# Mutational analysis of an antibody Fv designed against Mini-ribonuclease 3

Target, Mini-ribonuclease 3 from Bacillota: MENTSVHSLADEISPLTLAFVGDGVYDLLVREYLVRKANRSVGELNKIKVSLVNCKSQAEFAKVLMPTLTEKELAVYKRGRNAAPKCTPKNGSVADYHSATGLEALFGYLQINKDQSRINELFEIIIHTRFGE

Starting Fv: VH: EVQLVESGGGLVQPGGSLRLSCAASGYTFSSYIIHWVRQAPGKGLEWVGMIYTSLGSTRFNPNFKDRFTISADTSKNTAYLQMNSLRAEDTAVYYCATVRPGINIPAYWGQGTLVTVSS VL: DIQMTQSPSSLSASVGDRVTITCKSSQSISDDDIEVSFLAWYQQKPGKAPKLLIYWADKLLSGVPSRFSGSGSGTDFTLTISSLQPEDFATYYCQQHRNGLITFGQGTKVEIK

In silico complex, binder last:
């Protein structure tokens, strides 16, 4: 018996299109967080941002978030992870790139559904994973 | 070092209410998630729920969500467990615990506070 | 909704013994693609709070002695103490944390023979 109680328009959007949206969502969350935390030069801000948005880091954040995901959220993440990328970044593994795409698809899904509260919960975990000790 | 101190335990009659406090000191980032876990005398561990302290959102073991609430006051670095309509089976040591960054399960525990529900 | 069952409920052992405790979940708590399991082990001594030993089934928390190890995937997990020490007499709990919910096993008491 399936526990799918709500169908959304985001369920009809392809995982790569969701990741397209989620890339922007996640990037904006990171940028706003960094600016609010400290008055730094743009060069310093960009350096720190790269440490949060590169595929390797996003793959690690996805791993940390995975147990907190609902079944529907996990399915969205896996759809993004399983989508075949055309290009693979030179600095990361194929697995890291797929995990990062899954994370972006999840943020895109939540954004299309206007679930800002859930976006904030997941981002809180990410920030504390990176900076929390 | 992270330190957690529970308080507010004691003797309460069935049907009563009690608020437990969990005061965190040390690294404030480690208190961004607080878990409550209880242990009845001679029994195992039972997860009560958790809170994202700065956001205020919570997750609960379904067995408790109707009678218990969790809140936080970030200005005091303190989380609270409000327990209502207490029953004898709620007699337990109540622990709060914070997490380790990257591992969002109970990692650093307080010493616990005893709640006894008895006529 | 995931139940955790530990075996045995208790055991008696001597210092130096190899001790094995098992934990079974009612459904999978692993992700096969990244090979991770959402299973932790805790130690609790009488009158004390639990202490986290192992996370993600096989990762030792910093400061935990190397005689402790964890293994398993899917639904079947094992905690092993390779050479039991006097300070290891305690109750051990497994814990799953999938779907944002936490469930503990009922515990395994390790006693002096």
């Amino acid at each position: 018996m399936e526990n799918t109680s709500v169908h959304s328009l985001a369920d009809e959007i392809s995982p790569l299109t969701l990741a397209f949206v989620g890339d922007g969502v996640y990037d904006l969350l990171v940028r706003e967080y960094l600016v609010r935390k400290a008055n730094r030069s743009v060069g310093e801000l960009n350096k720190i941002k790269v440490s949060l948005v590169n595929c390797k880091s996003q793959a690690e954040f996805a791993k940390v978030l995975m147990p907190t995901l609902t079944e529907k959220e996990l399915a969205v993440y896996k759809r993004g992870r399983n989508a075949a990328p055309k290009c693979t970044p030179k600095n990361g593994s194929v697995a890291d790139y797929h995990s990062a795409t899954g994370l972006e698809a999840l943020f895109g899904y939540l954004q299309i559904n206007k679930d800002q509260s859930r976006i904030n919960e997941l981002f809180e975990i990410i920030i504390h994973t990176r900076f929390g000790e | 070092e992270v330190q957690l101190v529970e308080s507010g335990g004691g003797l309460v009659q069935p049907g009563g209410s009690l608020r437990l406090s969990c005061a965190a000191s040390g690294y404030t980032f480690s208190s961004y998630i607080i878990h409550w876990v209880r242990q009845a005398p001679g029994k195992g561990l039972e997860w009560v729920g958790m809170i994202y302290t700065s956001l205020g959102s919570t997750r609960f073991n379904p067995n408790f969500k109707d009678r218990f609430t969790i809140s936080a006051d970030t200005s005091k670095n303190t989380a609270y467990l409000q327990m209502n309509s207490l029953r004898a089976e709620d007699t337990a040591v109540y622990y709060c615990a914070t997490v380790r960054p990257g591992i969002n399960i109970p990692a650093y525990w307080g010493q616990g506070t005893l709640v006894t529900v008895s006529s | 909704d995931i139940q955790m069952t530990q075996s045995p409920s208790s055991l008696s052992a001597s210092v130096g013994d190899r001790v094995t405790i098992t934990c079974k979940s009612s459904q999978s708590i692993s992700d096969d693609d990244i090979e991770v399991s959402f299973l932790a082990w805790y130690q609790q001594k009488p009158g004390k709070a639990p202490k986290l030993l192992i996370y993600w089934a096989d990762k030792l928390l910093s400061g935990v002695p190397s005689r402790f190890s964890g293994s398993g995937s899917g639904t079947d997990f094992t905690l092993t103490i390779s050479s039991l020490q006097p300070e290891d007499f305690a109750t051990y709990y497994c814990q799953q944390h999938r779907n944002g919910l936490i469930t503990f096993g009922q515990g395994t008491k390790v006693e002096i023979k």

The site is mostly helical. VH meets the target's C-terminal end, where Glu121 and Glu124 lie beside Ile125 and His128. VL covers a nonpolar patch at target Met66 and Pro67, flanked by basic Lys63, Lys78 and Arg81.

Numbering is sequential along each chain, and Fv residues carry a VH or VL label. All structures and changes in binding are computed, not measured. Each step is built on and compared with the running best, initially the starting Fv.

## 1. VH Ser54Asn

In a word, the predicted result of VH Ser54Asn is better. This CDR-H2 position only grazes target Glu124, whether it holds a hydroxyl or the larger amide, so the contacts do not explain the gain. The variant becomes the running best.

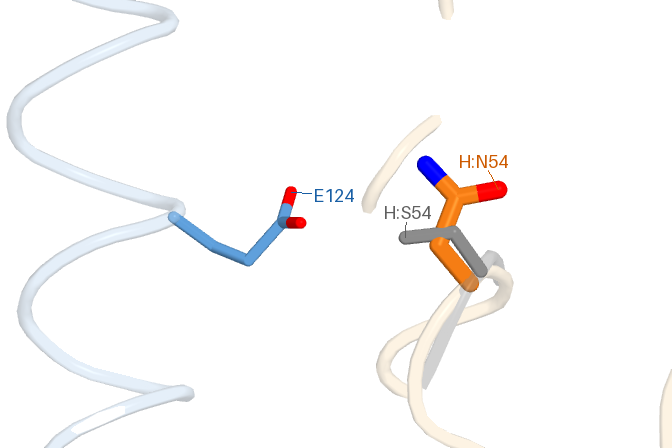
VH Ser54Asn beside target Glu124, with the old side chain in gray, the new one in orange and the target in blue. These views use one predicted model apiece and draw its polar contacts as dashes; some don't hold up in repeat predictions, and the text doesn't count them.

## 2. VH Ser30Leu, VH Asn54Phe and VL Arg98Lys

The variant with VH Ser30Leu, VH Asn54Phe and VL Arg98Lys is predicted to bind far worse. VH Leu30 loses serine's marginal contact with target His128 and Glu133, while VH Phe54 still only grazes Glu124. In CDR-L3, VL Arg98 lies near the like charge of target Lys78, whereas lysine brushes Pro67.

These small shifts do not account for so large a loss, although both new hydrophobic side chains find little target surface to cover. The running best is unchanged.

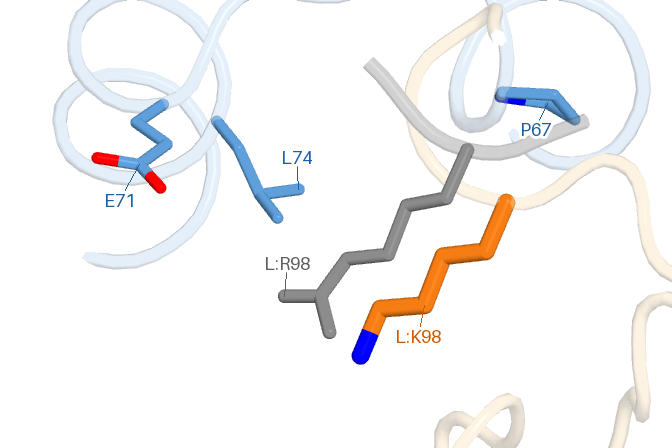
VL Arg98Lys with target Pro67, Glu71 and Leu74.

## 3. VH Ser30Gly, Tyr52Thr and Leu55Phe

Together, VH Ser30Gly, Tyr52Thr and Leu55Phe severely compromise predicted affinity. VH Tyr52 rests against target Glu121 and Ile125, but threonine instead hydrogen-bonds to Glu124. VH Phe55 trades leucine's Glu121 contact for Phe123, and VH Gly30 makes no steady contact.

The neighbors rearrange too: VH Ile33 replaces VH Tyr32 against target Ile125 and His128, and VH Ser57 loses its hydrogen bond to Glu121. Disrupted packing along this helix is a plausible cause, though no single mutation can be blamed. None is retained.

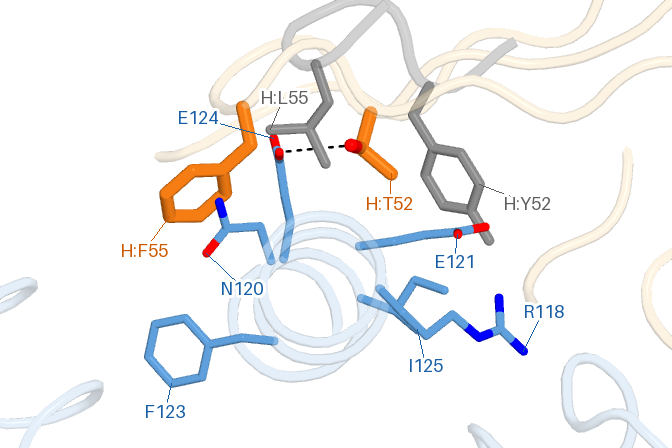
VH Leu55Phe and Tyr52Thr with target Asn120, Glu121, Phe123, Glu124 and Ile125.

## 4. VH Tyr52Phe

VH Tyr52Phe is best summed up as neutral for predicted binding. Phenylalanine lies against target Glu121 and Ile125 just as tyrosine does, suggesting that the hydroxyl contributes little. The running best keeps tyrosine.

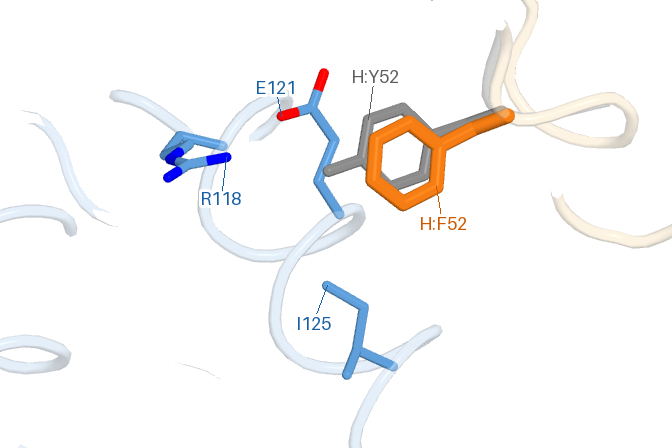
VH Tyr52Phe with target Arg118, Glu121 and Ile125.

## 5. VH Tyr32Arg, VL Asp33Glu and VL Phe38Tyr

The variant combining VH Tyr32Arg, VL Asp33Glu and VL Phe38Tyr binds worse in the model. In CDR-H1, tyrosine covers target Ile125 and His128, whereas arginine hardly reaches His128. VL Glu33 preserves the salt bridge to Arg81, and VL Tyr38 stays on Met66 and Pro67 while adding a hydrogen bond to the Lys63 backbone.

Elsewhere, the salt bridge from VL Asp31 to target Lys78 and the backbone hydrogen bond from VL Asn99 to Pro67 disappear. Lost ring packing at VH position 32 is a likely contributor, but it is not isolated here. The set is dropped.

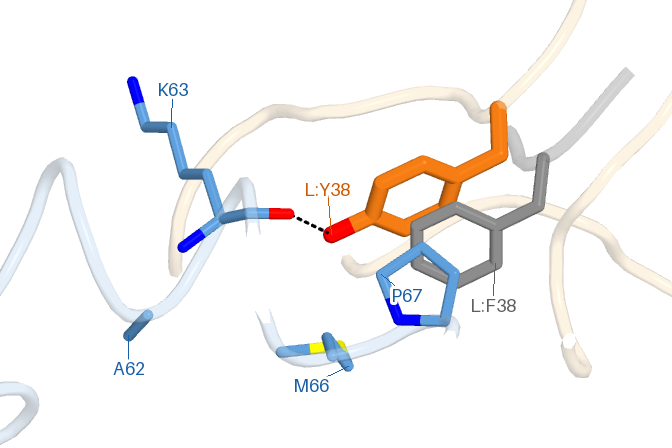
VL Phe38Tyr with target Lys63, Met66 and Pro67.

## 6. VH Leu55Tyr, VH Ser57Thr and VL Ile34Val

VH Leu55Tyr, VH Ser57Thr and VL Ile34Val jointly lower predicted affinity. VH Tyr55 keeps leucine's contacts with target Asn120 and Glu121 but not Glu124. VH Thr57 retains the hydrogen bond to Glu121, although VH Arg59 loses its salt bridge to that residue.

In CDR-L1, the shorter VL Val34 still touches target Lys63 but no longer reaches Met66. The loss may reflect thinner contact on both chains, and the running best stands.

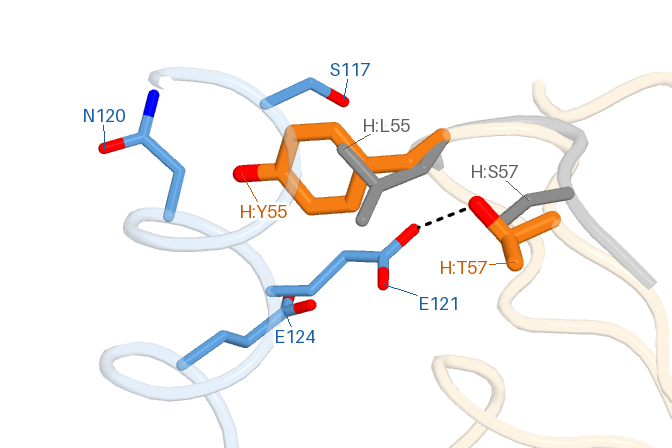
VH Leu55Tyr and Ser57Thr with target Asn120, Glu121 and Glu124, the old binder superimposed on the new pose.

## 7. VH Tyr32Glu

For VH Tyr32Glu, the one-word prediction is worse. Glutamate hydrogen-bonds to target His128, but it gives up tyrosine's contact with Ile125 and brings a negative charge close to Glu124. Repulsion may contribute, yet arginine also accompanies a loss in step 5, so the missing ring on Ile125 is the explanation that fits both. Tyrosine stays.

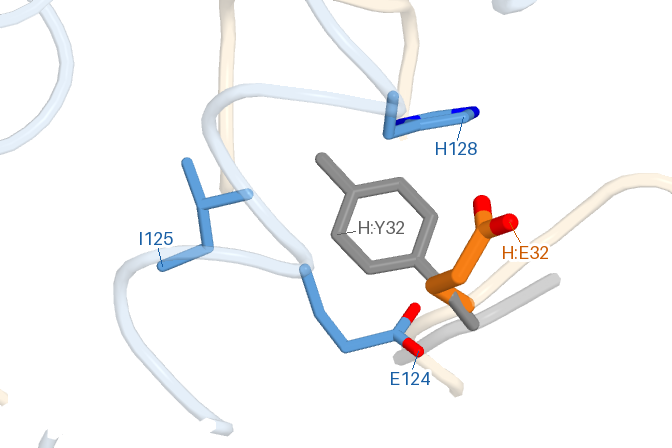
VH Tyr32Glu with target Glu124, Ile125 and His128.

## 8. VH Tyr52Phe, VH Ser57Arg and VL Arg98Tyr

The variant carrying VH Tyr52Phe, VH Ser57Arg and VL Arg98Tyr is expected to bind much more weakly. VH Phe52 keeps its packing and adds target Thr68. In place of serine's hydrogen bond, VH Arg57 forms salt bridges to Asp115 and Glu121, but it also approaches the positive Arg118. VL Tyr98 replaces a like-charge encounter with a hydrogen bond to Lys78.

Meanwhile, VH Arg59 and VL Asp31 lose their salt bridges to target Glu121 and Lys78, respectively, so the new pairings may simply displace existing ones. Because VH Tyr52Phe is neutral alone, suspicion falls on the other mutations or on the combination. Nothing is carried forward.

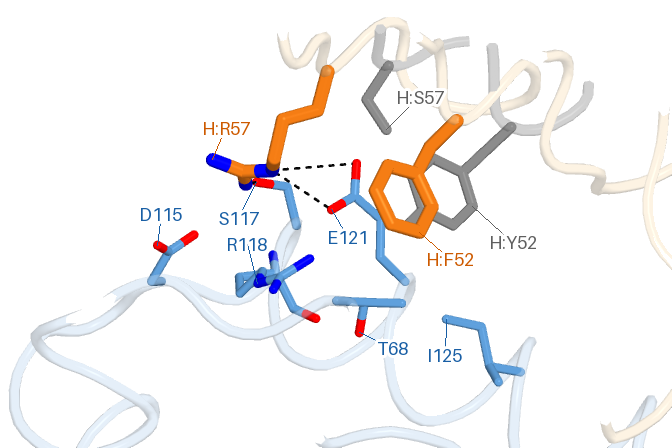
VH Tyr52Phe and Ser57Arg with target Thr68, Asp115, Arg118, Glu121 and Ile125.

## 9. VH Thr28Ser

The VH Thr28Ser mutation spares predicted affinity. Neither side chain at this CDR-H1 position contacts the target steadily, so the removed methyl group presumably has little role in binding. The running best keeps threonine.

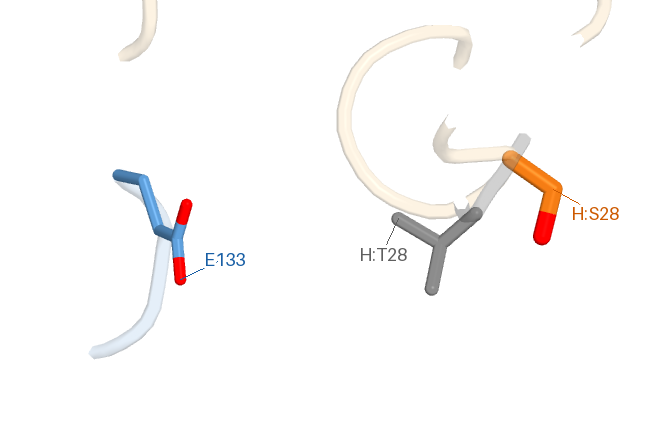
VH Thr28Ser with target Glu133.

## 10. VH Tyr52Leu, VH Leu55Tyr and VL Asp33Ser

Taken together, VH Tyr52Leu, VH Leu55Tyr and VL Asp33Ser come out far worse in the prediction. VH Leu52 and VH Tyr55 touch the same target residues as their predecessors, but VH Tyr32 leaves Ile125 and VH Arg59 loses its salt bridge to Glu121.

Uncharged VL Ser33 offers target Arg81 a hydrogen bond in place of a salt bridge, and VL Asp31 no longer pairs with Lys78. Weaker charge pairing and the missing ring at VH position 52 could both contribute. The variant is set aside.

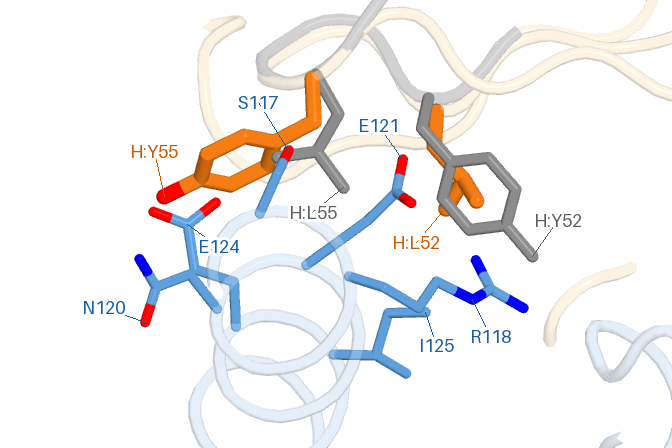
VH Leu55Tyr and Tyr52Leu with target Asn120, Glu121, Glu124 and Ile125, the old binder overlaid on the new pose.

## 11. VH Tyr52Ser

The VH Tyr52Ser variant is predicted to bind far worse, and it is not kept. Its position on the target is too uncertain for new contacts to be assigned. Serine is probably too small to replace the ring against target Glu121 and Ile125. An aromatic requirement would also fit the tolerance of phenylalanine and the losses in combinations containing threonine or leucine.

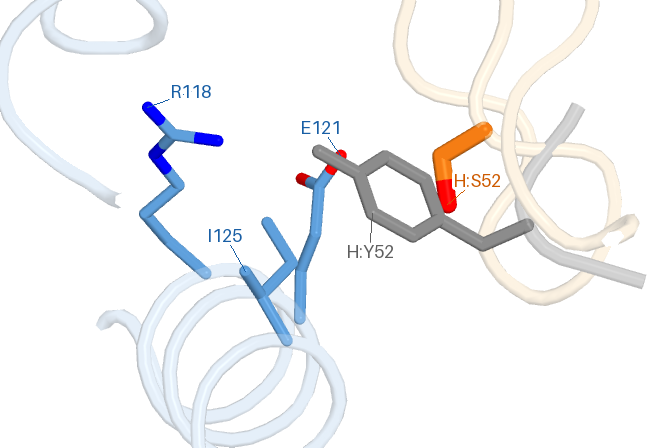
VH Tyr52Ser with target Arg118, Glu121 and Ile125.

## 12. VH Tyr52Phe, VL Asp33Glu and VL Ile34Phe

In combination, VH Tyr52Phe, VL Asp33Glu and VL Ile34Phe boost predicted affinity. VH Phe52 preserves the packing on target Glu121 and Ile125, and VL Glu33 preserves the salt bridge to Arg81. VL Phe34 keeps isoleucine's contacts with Lys63 and Met66 and extends to Ala62 and Ser99.

Fuller coverage of this patch by the larger ring is a plausible source of the gain, though that mutation is not tested alone. All three pass into the new running best.

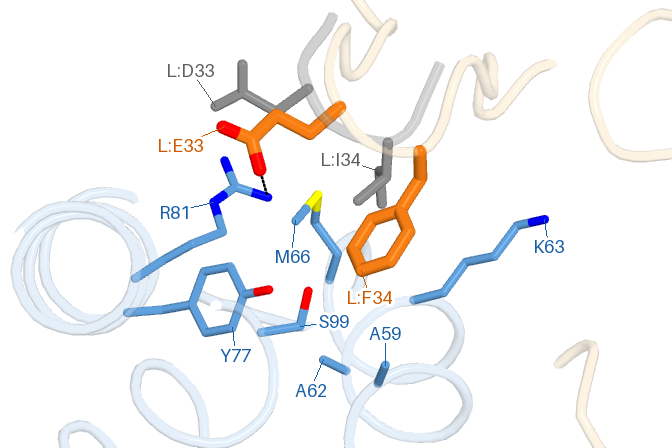
VL Ile34Phe and Asp33Glu with target Ala62, Lys63, Met66, Arg81 and Ser99.

## 13. VL Phe38Tyr

For VL Phe38Tyr, the computed verdict is neutral. The CDR-L1 ring stays on target Pro67 but leaves Met66. VL Glu33 gains hydrogen bonds to Tyr77 and Ser99, while VL Asp31 and VH Arg59 lose their salt bridges to Arg81 and Glu121, respectively. These changes may offset one another, and phenylalanine is retained.

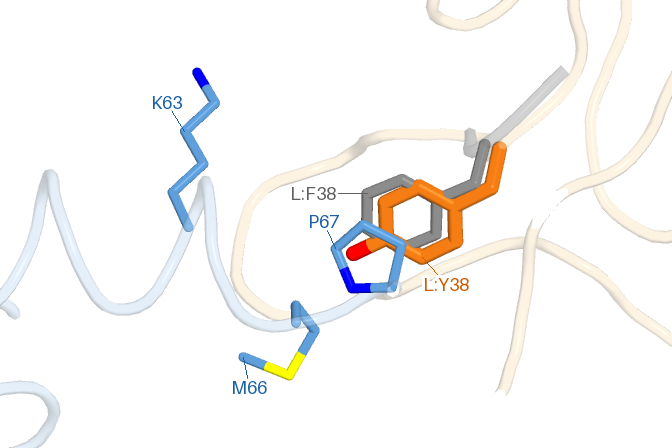
VL Phe38Tyr with target Lys63, Met66 and Pro67.

## 14. VH Thr28Ser

On the current background, the VH Thr28Ser variant is predicted to bind about as well as the running best. Again, neither side chain makes steady contact. The salt bridge between VL Asp31 and target Arg81 disappears without evident cost, and the mutation is not adopted.

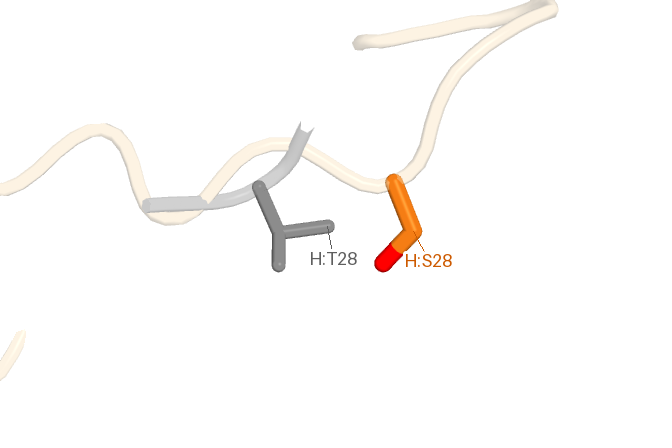
VH Thr28Ser, with no target residue near enough to be drawn.

## Final design and target preferences

The best design overall comes from step 12 and carries VH Tyr52Phe, VH Ser54Asn, VL Asp33Glu and VL Ile34Phe. It is predicted to bind better than the starting Fv, with a confidently modelled interface.

Final Fv: VH: EVQLVESGGGLVQPGGSLRLSCAASGYTFSSYIIHWVRQAPGKGLEWVGMIFTNLGSTRFNPNFKDRFTISADTSKNTAYLQMNSLRAEDTAVYYCATVRPGINIPAYWGQGTLVTVSS VL: DIQMTQSPSSLSASVGDRVTITCKSSQSISDDEFEVSFLAWYQQKPGKAPKLLIYWADKLLSGVPSRFSGSGSGTDFTLTISSLQPEDFATYYCQQHRNGLITFGQGTKVEIK

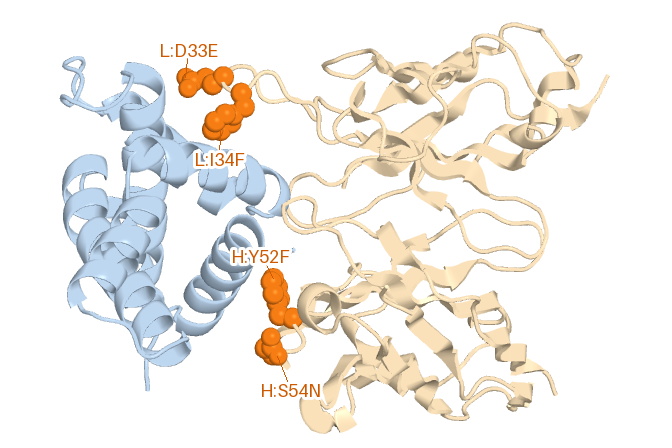
The final complex, with the target in pale blue, the Fv in pale orange and side chains that differ from the start as orange spheres.

On VH, the predictions favor aromatic rings against target Ile125: tyrosine at position 32, and tyrosine or phenylalanine at 52. VH Leu55, Ser57 and Arg59 surround Glu121 with packing, a hydrogen bond and a salt bridge, although their individual contributions are untested. Asparagine is favored over serine at VH position 54 for reasons the contacts leave open.

On VL, they favor an acid at position 33 facing target Arg81, a large hydrophobic side chain at 34 over Lys63 and Met66, and a ring at 38 on Pro67. The evidence for positions 33 and 34 comes only from combinations. VL Asn99 and Gly100 also hold Pro67 through backbone hydrogen bonds.

The predictions argue against a charged residue at VH position 32, a small one at VH position 52, and new polar contacts gained at the expense of existing packing or charge pairs.